A phenylalanine on a beta strand is the lone aromatic residue of this site on the FeS cluster biogenesis domain-containing protein from unclassified Elusimicrobiota. Around it lie hydrophobic and charged side chains and cysteine-rich loops.

Target sequence: MEIKDAAVEKLKAVLRESGKTGVLRVFVTAGCCGPSIGMDLVEKPEPGDVEVSNKDFKIYVDKAAAPMVEGAVLDCDEQGDITMKNLPKPEGSCGDSCGGDCGCGH

Starting nanobody (VHH): QVQLQESGGGLVQPGGSLRLSCAASGFTEEHIQMSWVRQAPGEGREWVSSIRIHLGIKYYADSVKGRFTIARDNVKNTLYLLMDSLKSDDTAVYYCARGDLRLRRYDSWGQGTQVTVSS

Co-folded model of the target and the binder:
Amino acid sequence: MEIKDAAVEKLKAVLRESGKTGVLRVFVTAGCCGPSIGMDLVEKPEPGDVEVSNKDFKIYVDKAAAPMVEGAVLDCDEQGDITMKNLPKPEGSCGDSCGGDCGCGH
Amino acid sequence: QVQLQESGGGLVQPGGSLRLSCAASGFTEEHIQMSWVRQAPGEGREWVSSIRIHLGIKYYADSVKGRFTIARDNVKNTLYLLMDSLKSDDTAVYYCARGDLRLRRYDSWGQGTQVTVSS
């Protein structure tokens, strides 16, 4: 995973506005409907997290998520919204990552 | 149990636009991430976009970048997906999904709304 300078500036602003101390941690949700990116502000990284840096700025990637986002790029659009590029998607799969019954869980 | 209901799908010409809505309750909590996920006929579900409500961060799959915008209404419990420059490849059932980041999984799904882009 790579973090562009524009994304660093936005992420710093998010941390400042949260009013919390801590680190940003990236993970994927691997549920029934394929991967989705999550980002959380936590007090400290978890064991096995992969550190990703741009100069002095660092974020942590969950060990399970690291292979899935290895080629991903965090960037910012012209409106200042964070974008994440090169995320995996299903290609011609039979749809077994999320059946129609995902909402049936308890 | 969170209730999610999508609307706004329909038939549209290539290059056209649609706005999908997702009526939801309880999605403003600190650990919640809201997502749009789509499923084309005969394919698996594909993540489209997410918003981290509490942090105000928006994520997009590369396939929809620059064409789709995820947004929320500050007054209502409503999530939107604004879709522009639609292509036949965008034909799918679009689902709104609620993710709990502590569990690292989606915990609620809507019934879906059909979007059809006829060429």
């Amino acid at each position: 995973m790579e973090i562009k300078d524009a994304a660093v500036e936005k992420l710093k602003a998010v941390l400042r506005e949260s009013g919390k101390t801590g680190v940003l941690r990236v993970f994927v949700t691997a549920g029934c409907c394929g991967p989705s990116i999550g980002m959380d502000l936590v007090e400290k990284p978890e064991p096995g997290d992969v550190e990703v840096s741009n100069k002095d700025f660092k974020i942590y990637v969950d060990k399970a998520a690291a292979p899935m986002v290895e080629g991903a790029v965090l960037d910012c659009d012209e409106q200042g919204d964070i974008t994440m590029k090169n995320l995996p998607k299903p290609e011609g799969s039979c749809g077994d990552s999320c059946g129609g019954d995902c909402g049936c869980g308890h | 149990q969170v209730q999610l209901q999508e609307s706004g799908g329909g038939l549209v010409q290539p290059g056209g636009s649609l706005r999908l809505s997702c009526a939801a309750s309880g999605f403003t909590e600190e650990h919640i991430q809201m997502s749009w996920v789509r499923q084309a006929p005969g394919e698996g579900r594909e993540w489209v976009s997410s918003i981290r409500i509490h942090l105000g961060i928006k994520y997009y799959a590369d396939s929809v970048k620059g064409r789709f915008t995820i947004a929320r209404d500050n007054v209502k419990n409503t999530l939107y997906l604004l879709m522009d420059s639609l292509k036949s490849d965008d034909t799918a059932v679009y689902y709104c999904a609620r993710g709990d980041l502590r569990l690292r999984r989606y915990d609620s799904w809507g019934q879906g709304t059909q979007v059809t882009v006829s060429s």

All structures and binding effects here are computed with a model, not measured. Numbering is sequential along each chain and follows no antibody scheme. Every swap is made in the binder, on the best design so far, called the template. Residues not marked as the target's belong to the binder.

## Trial 1: A charge reversal

Problem: Arg105 in CDR3 only grazes target Thr29. Could you say whether p.Arg105Glu is favourable for binding?

Solution: It is predicted to be neutral, and the template stays. Glu105 grazes the same threonine, so charge probably matters little at this fringe position.

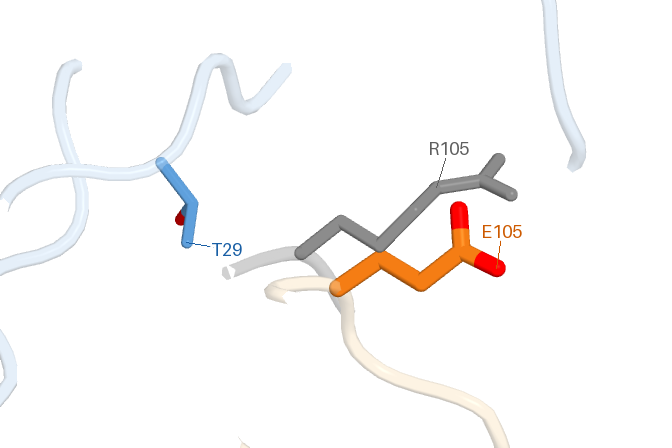
Swap p.Arg105Glu near target Thr29, with the old side chain gray, the new one orange and the target's residues blue. Throughout, dashed lines are the polar contacts of just the one model drawn; some don't hold up in repeat predictions, and the text doesn't count them.

## Trial 2: Shorter CDR2 side chains

Problem: Leu55 and Ile57 rest on target Val14, Ile57 also meets target Ile82, and Arg105 grazes target Thr29. Can a variant with p.Leu55Ala, p.Ile57Val and p.Arg105Phe out-bind the template?

Solution: No, it is predicted to fall far short. The model cannot place it reliably. Trimming two hydrophobic side chains may loosen CDR2's packing, though no swap is tested alone.

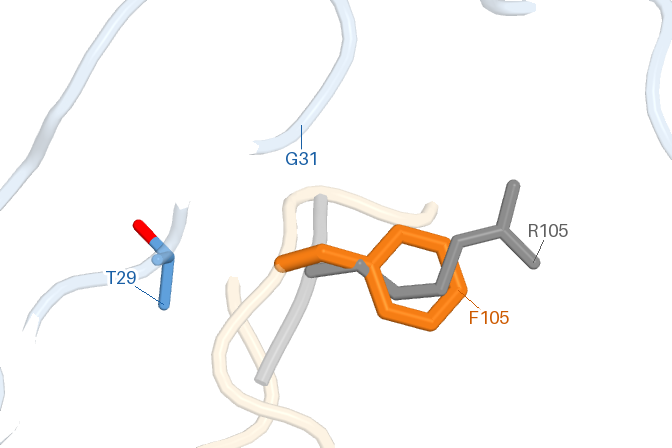
Swap p.Arg105Phe, laid onto the template's pose, near target Thr29 and Gly31.

## Trial 3: Redistributing aromatic rings

Problem: Tyr59 lies against target Ile37 and Gly38, and Leu101 against target Phe27. Tyr106 touches target Cys33 and hydrogen-bonds to target Ser36. Do p.Tyr59Pro, p.Leu101Trp and p.Tyr106Leu compromise binding?

Solution: Yes, predicted binding suffers badly. No dependable pose emerges. Proline may distort CDR2, and leucine lacks tyrosine's hydrogen-bonding hydroxyl, but the blame cannot be apportioned.

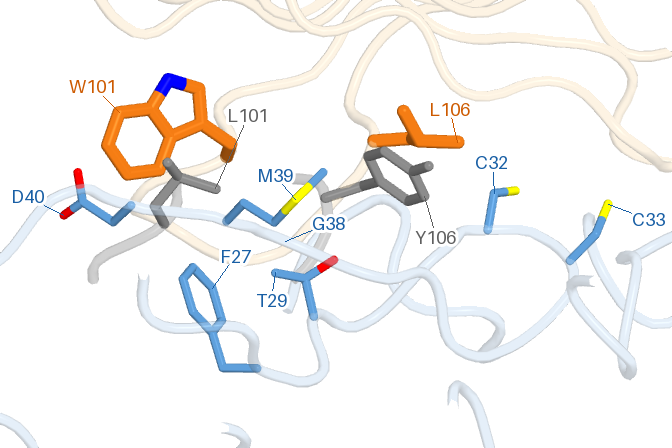
Swaps p.Leu101Trp and p.Tyr106Leu with target residues including Phe27, Cys33 and Asp40.

## Trial 4: Tryptophan alone

Problem: Leu101 in CDR3 sits against target Phe27. Would p.Leu101Trp by itself hurt the binder's grip?

Solution: Yes, it is expected to weaken binding. The new contacts are uncertain. Tryptophan is hydrophobic too, so its bulk or shape is the likelier difficulty.

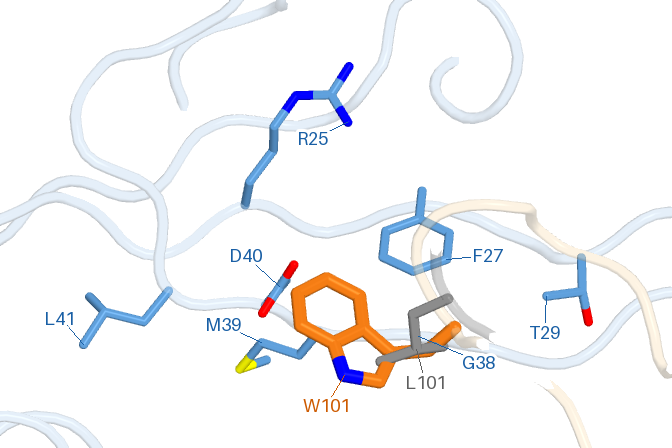
Swap p.Leu101Trp, laid onto the template's pose, with target residues including Arg25, Phe27 and Asp40.

## Trial 5: Branching and charge

Problem: Leu55 contacts target Val14, Leu101 contacts target Phe27, and Arg105 brushes target Thr29. Are p.Leu55Val, p.Leu101Glu and p.Arg105Lys favourable together?

Solution: No, the prediction is unfavourable. The pose is unresolved. Glutamate plausibly suits neither the ring of target Phe27 nor the nearby acid of target Asp40, although the other swaps may contribute.

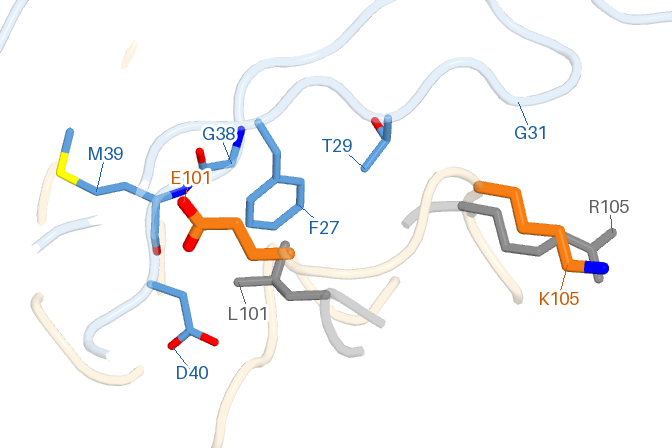
Swaps p.Leu101Glu and p.Arg105Lys, laid onto the template's pose, with target residues including Phe27, Thr29 and Asp40.

## Trial 6: From ring to acid

Problem: Tyr59 in CDR2 covers target Ile37 and Gly38. Can the p.Tyr59Glu variant out-bind the template?

Solution: No, its modelled binding falls short. It has no trustworthy pose, but the likely cost is putting a charge where a broad ring covers a mostly nonpolar surface.

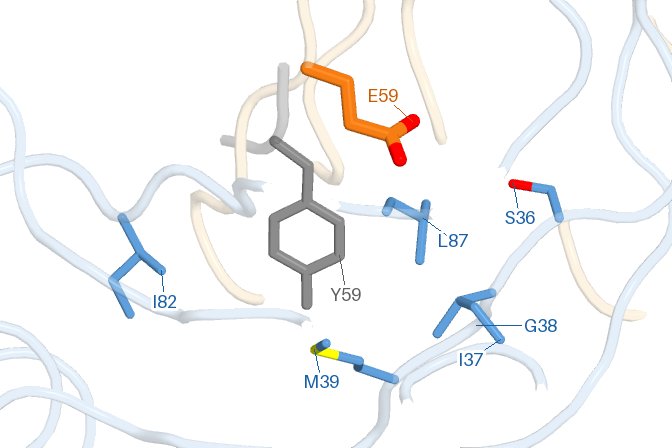
Swap p.Tyr59Glu with target residues including Ile37, Gly38 and Met39.

## Trial 7: Two places in CDR3

Problem: Gly99 makes no lasting target contact, and Arg105 skims target Thr29. Do p.Gly99Gln and p.Arg105Leu compromise binding?

Solution: No, they are a predicted improvement, and both enter the template. Gln99 still has no steady partner, while Leu105 skims target Gly103. The pose shifts, and framework Glu46 stops packing against target Lys89. These contacts do not explain the gain.

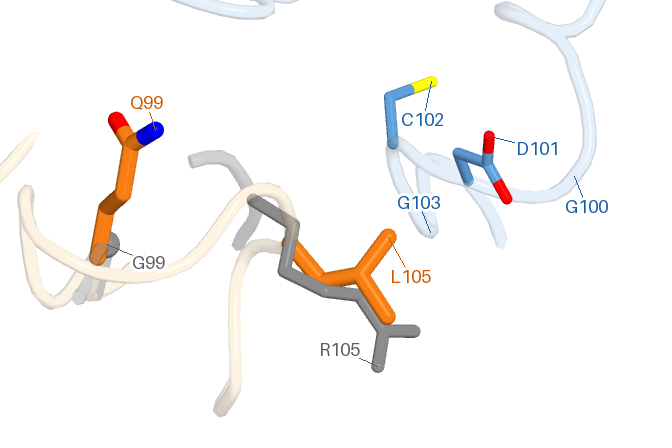
Swaps p.Arg105Leu and p.Gly99Gln, with the old binder laid onto the new pose, near target Gly100, Asp101, Cys102 and Gly103.

## Trial 8: Exchanging polarity in CDR2

Problem: His54 hardly reaches target Val14, while Ile57 now nestles against target Met39 and Ile82. Would p.His54Phe with p.Ile57Thr hurt the grip?

Solution: Yes, computed binding is much weaker. The variant cannot be placed with confidence. Threonine's hydroxyl may be unwelcome between two hydrophobic side chains, but its effect is not isolated.

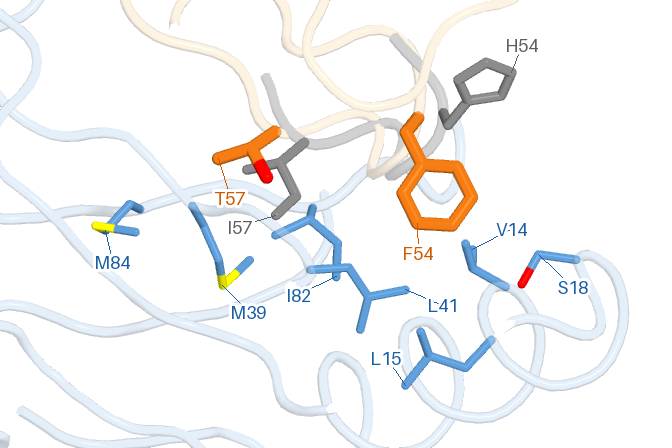
Swaps p.Ile57Thr and p.His54Phe with target residues including Val14, Met39 and Ile82.

## Trial 9: An amide and two lysines

Problem: Leu55 now presses on target Leu24 and Met39. Gly56 grazes target Ile82, and Arg104 grazes target Ala30. Is combining p.Leu55Asn, p.Gly56Lys and p.Arg104Lys favourable?

Solution: No, it is predicted to be strongly unfavourable. No reliable contacts can be read. Asparagine may be too polar for leucine's seat, and replacing glycine may strain the loop.

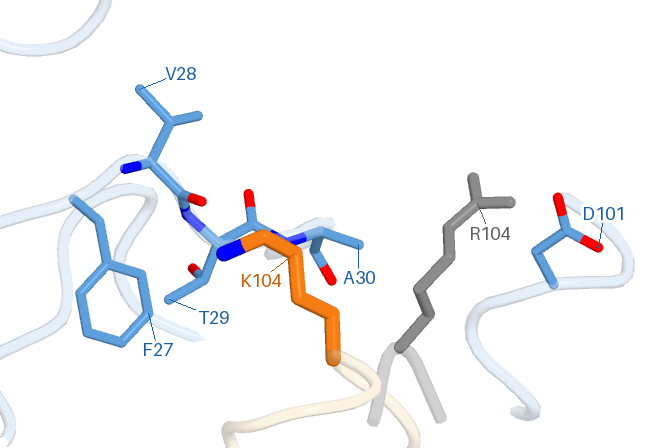
Swap p.Arg104Lys, laid onto the template's pose, with target residues including Phe27, Thr29 and Ala30.

## Trial 10: A ring, a trim and a reversion

Problem: His54 skims target Val14, Ile57 contacts target Met39 and Ile82, and Leu105 brushes target Gly103. Can a variant with p.His54Phe, p.Ile57Val and p.Leu105Arg out-bind the template?

Solution: Yes, the model predicts it can, and it becomes the template. Phe54 settles against target Ser18 and Lys20, Val57 keeps target Ile82, and the restored Arg105 grazes target Thr29. The ring's added packing may supply the gain. Since Phe54 and Val57 are accepted here, suspicion falls on Thr57 in trial 8 and on the other swaps in trial 2.

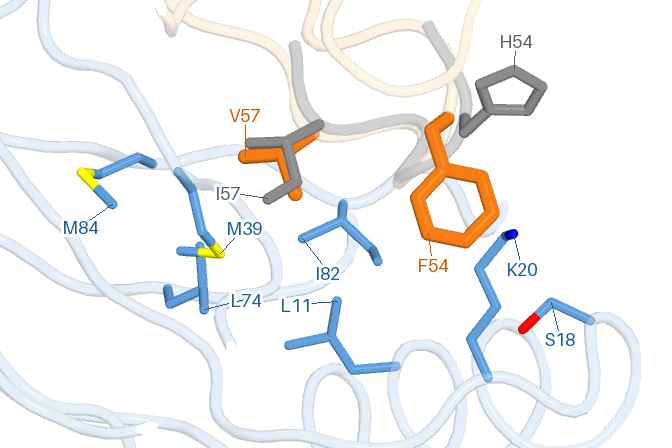
Swaps p.Ile57Val and p.His54Phe with target residues including Ser18, Lys20 and Ile82.

## Trial 11: Neighbours in CDR1

Problem: Glu30 lies along target Lys20 and forms a salt bridge with it. His31 touches and hydrogen-bonds to target Asp40. Do p.Glu30Val and p.His31Tyr compromise binding?

Solution: Yes, the predicted loss is large. Val30 still touches target Lys20 but cannot pair with its charge, and Tyr31 only brushes target Asp40 and Leu41. Phe54 and Arg104 gain packing, while Tyr60 loses target Thr83. Losing both polar links probably outweighs the gains.

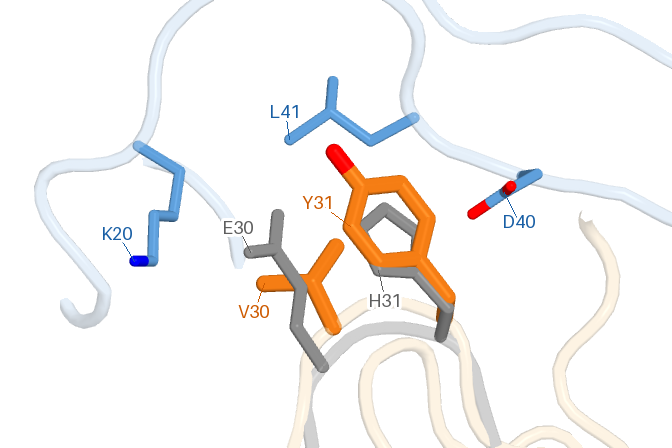
Swaps p.Glu30Val and p.His31Tyr near target Lys20, Asp40 and Leu41.

## Trial 12: Replacing two charges

Problem: Glu30 pairs with target Lys20, and Arg104 just reaches target Thr29. Would p.Glu30Pro with p.Arg104Phe hurt the grip?

Solution: Yes, binding is expected to weaken sharply. The pose is uncertain. The missing salt bridge is again a suspect, though proline's rigidity or the new ring could also matter.

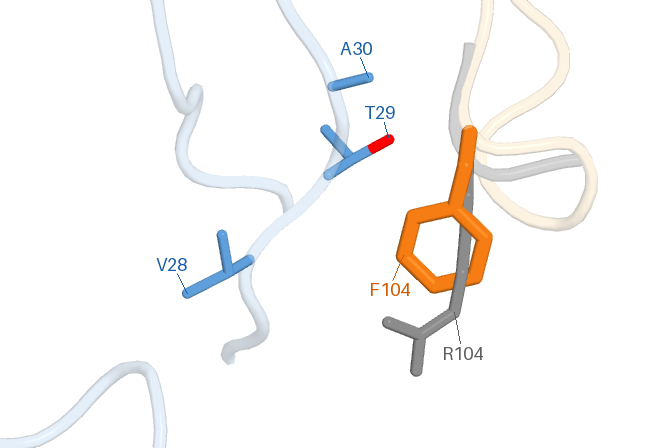
Swap p.Arg104Phe near target Val28, Thr29 and Ala30.

## Trial 13: Adjacent arginines

Problem: Arg104 and Arg105 each make only glancing contact with target Thr29. Would you call p.Arg104Tyr with p.Arg105Leu favourable?

Solution: The pair is predicted neither to help nor to harm, so the template stays. Tyr104 lies across target Phe27, Val28 and Thr29 and forms a backbone-to-backbone hydrogen bond with target Ala30, which Leu105 grazes. Phe54 adds target Leu15 and Leu41. The contacts do not explain the tie: more of them need not mean better predicted binding.

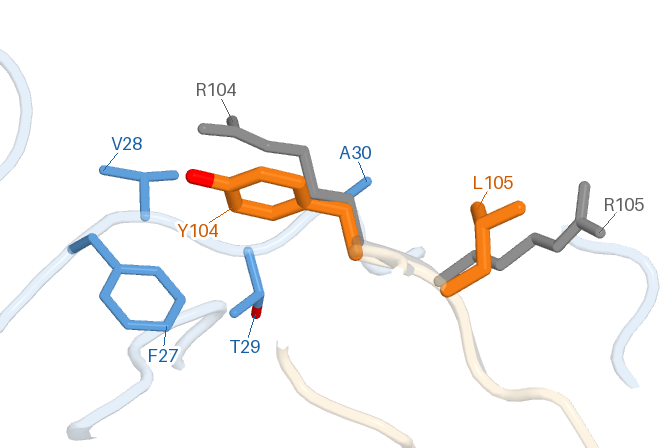
Swaps p.Arg104Tyr and p.Arg105Leu near target Phe27, Val28, Thr29 and Ala30.

## Trial 14: A shorter polar side chain

Problem: Gln99 now touches and hydrogen-bonds to target Thr29. Can the p.Gln99Thr variant out-bind the template?

Solution: No, the prediction is a tie, and Gln99 stays. Thr99 has no steady partner, but Arg104 now leans on target Phe27, close to the like charge of target Arg25. That packing may offset the lost bond.

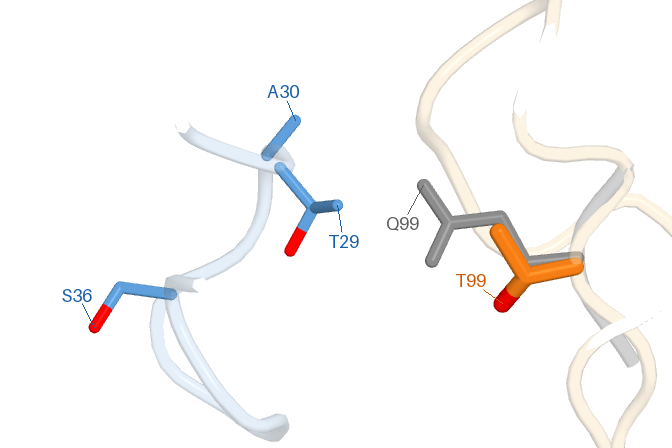
Swap p.Gln99Thr near target Thr29, Ala30 and Ser36.

## Trial 15: From arginine to amide

Problem: Arg52 in CDR2 hydrogen-bonds to the backbone of target Met39 and meets target Asp40 through packing and a salt bridge. Does p.Arg52Asn compromise binding?

Solution: No, predicted binding improves, and Asn52 joins the template. It keeps the backbone bond and gives up the salt bridge. Phe54 gains packing with target Leu41, Leu55 with target Asp40, and framework Arg45 with target Cys32. The shorter side chain probably lets CDR2 sit closer to the target strand.

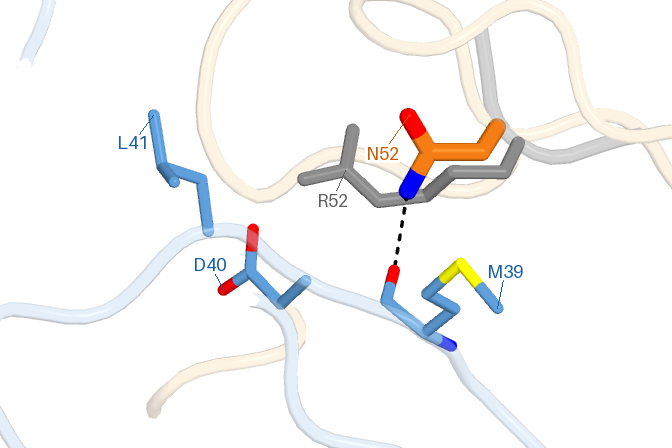
Swap p.Arg52Asn near target Met39, Asp40 and Leu41.

## Trial 16: Beside a like charge

Problem: Arg104 rests on target Phe27 and hydrogen-bonds to the backbone of target Val28, but sits near the positive target Arg25. Would p.Arg104Ile hurt the grip?

Solution: Yes, modelled binding weakens. Ile104 meets target Ala30 instead, and the pose shifts. Val37 and Trp47 gain target Cys33 and Tyr59 gains target Pro35, while Gln99 loses target Thr29 and Arg45 loses target Cys32. Short, branched isoleucine may lack the reach along the strand that arginine and tyrosine share.

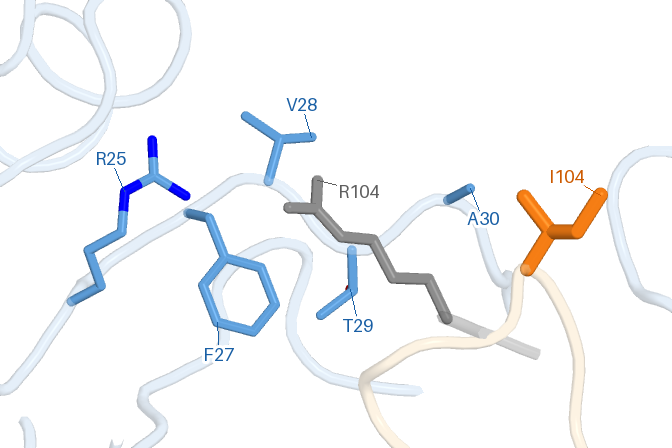
Swap p.Arg104Ile with target residues including Arg25, Phe27, Val28 and Ala30.

## What this target wants

The best design comes from trial 15. It carries p.Arg52Asn, p.His54Phe, p.Ile57Val and p.Gly99Gln, has a confidently modelled interface, and is predicted to bind far better than the start.

Final sequence: QVQLQESGGGLVQPGGSLRLSCAASGFTEEHIQMSWVRQAPGEGREWVSSINIFLGVKYYADSVKGRFTIARDNVKNTLYLLMDSLKSDDTAVYYCARQDLRLRRYDSWGQGTQVTVSS

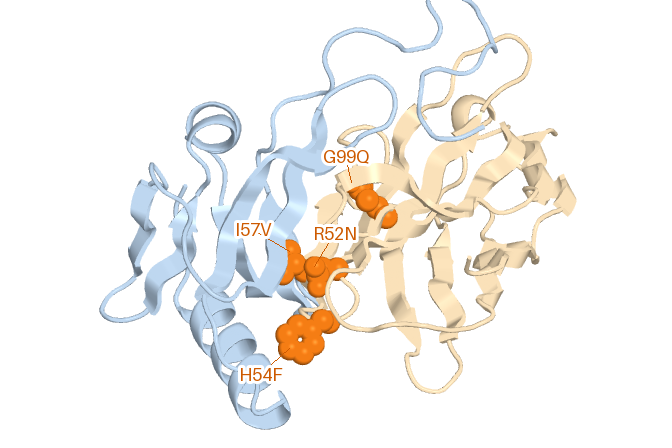
The whole final complex, with the target pale blue, the binder pale orange and the side chains that differ from the start as orange spheres.

The predictions favour a close-fitting CDR2 with a hydrophobic face. Compact, polar Asn52, the only gain isolated by a single swap, bonds to the backbone of target Met39. So does aromatic Tyr59, which also covers target Met84 and Leu87. Combined swaps suggest a ring at binder position 54, leucine at 55 against target Leu24 and Met39, and valine or isoleucine at 57 against target Ile82. Lys58, never varied, adds a salt bridge to target Asp81 and backbone bonds to target Ile82 and Met84.

In CDR1, the predictions favour keeping Glu30 and His31 as polar partners for target Lys20 and Asp40. In CDR3, they favour a medium-sized hydrophobic residue at 101 and a long side chain at 104, both against target Phe27. Position 99 accepts glutamine or threonine, and 105 tolerates either charge.

Single swaps argue against an acid at binder position 59, tryptophan at 101 and isoleucine at 104. Less certainly, combined swaps argue against smaller or polar residues at 55, lysine at 56, threonine at 57, an acid at 101 and proline at 30 or 59.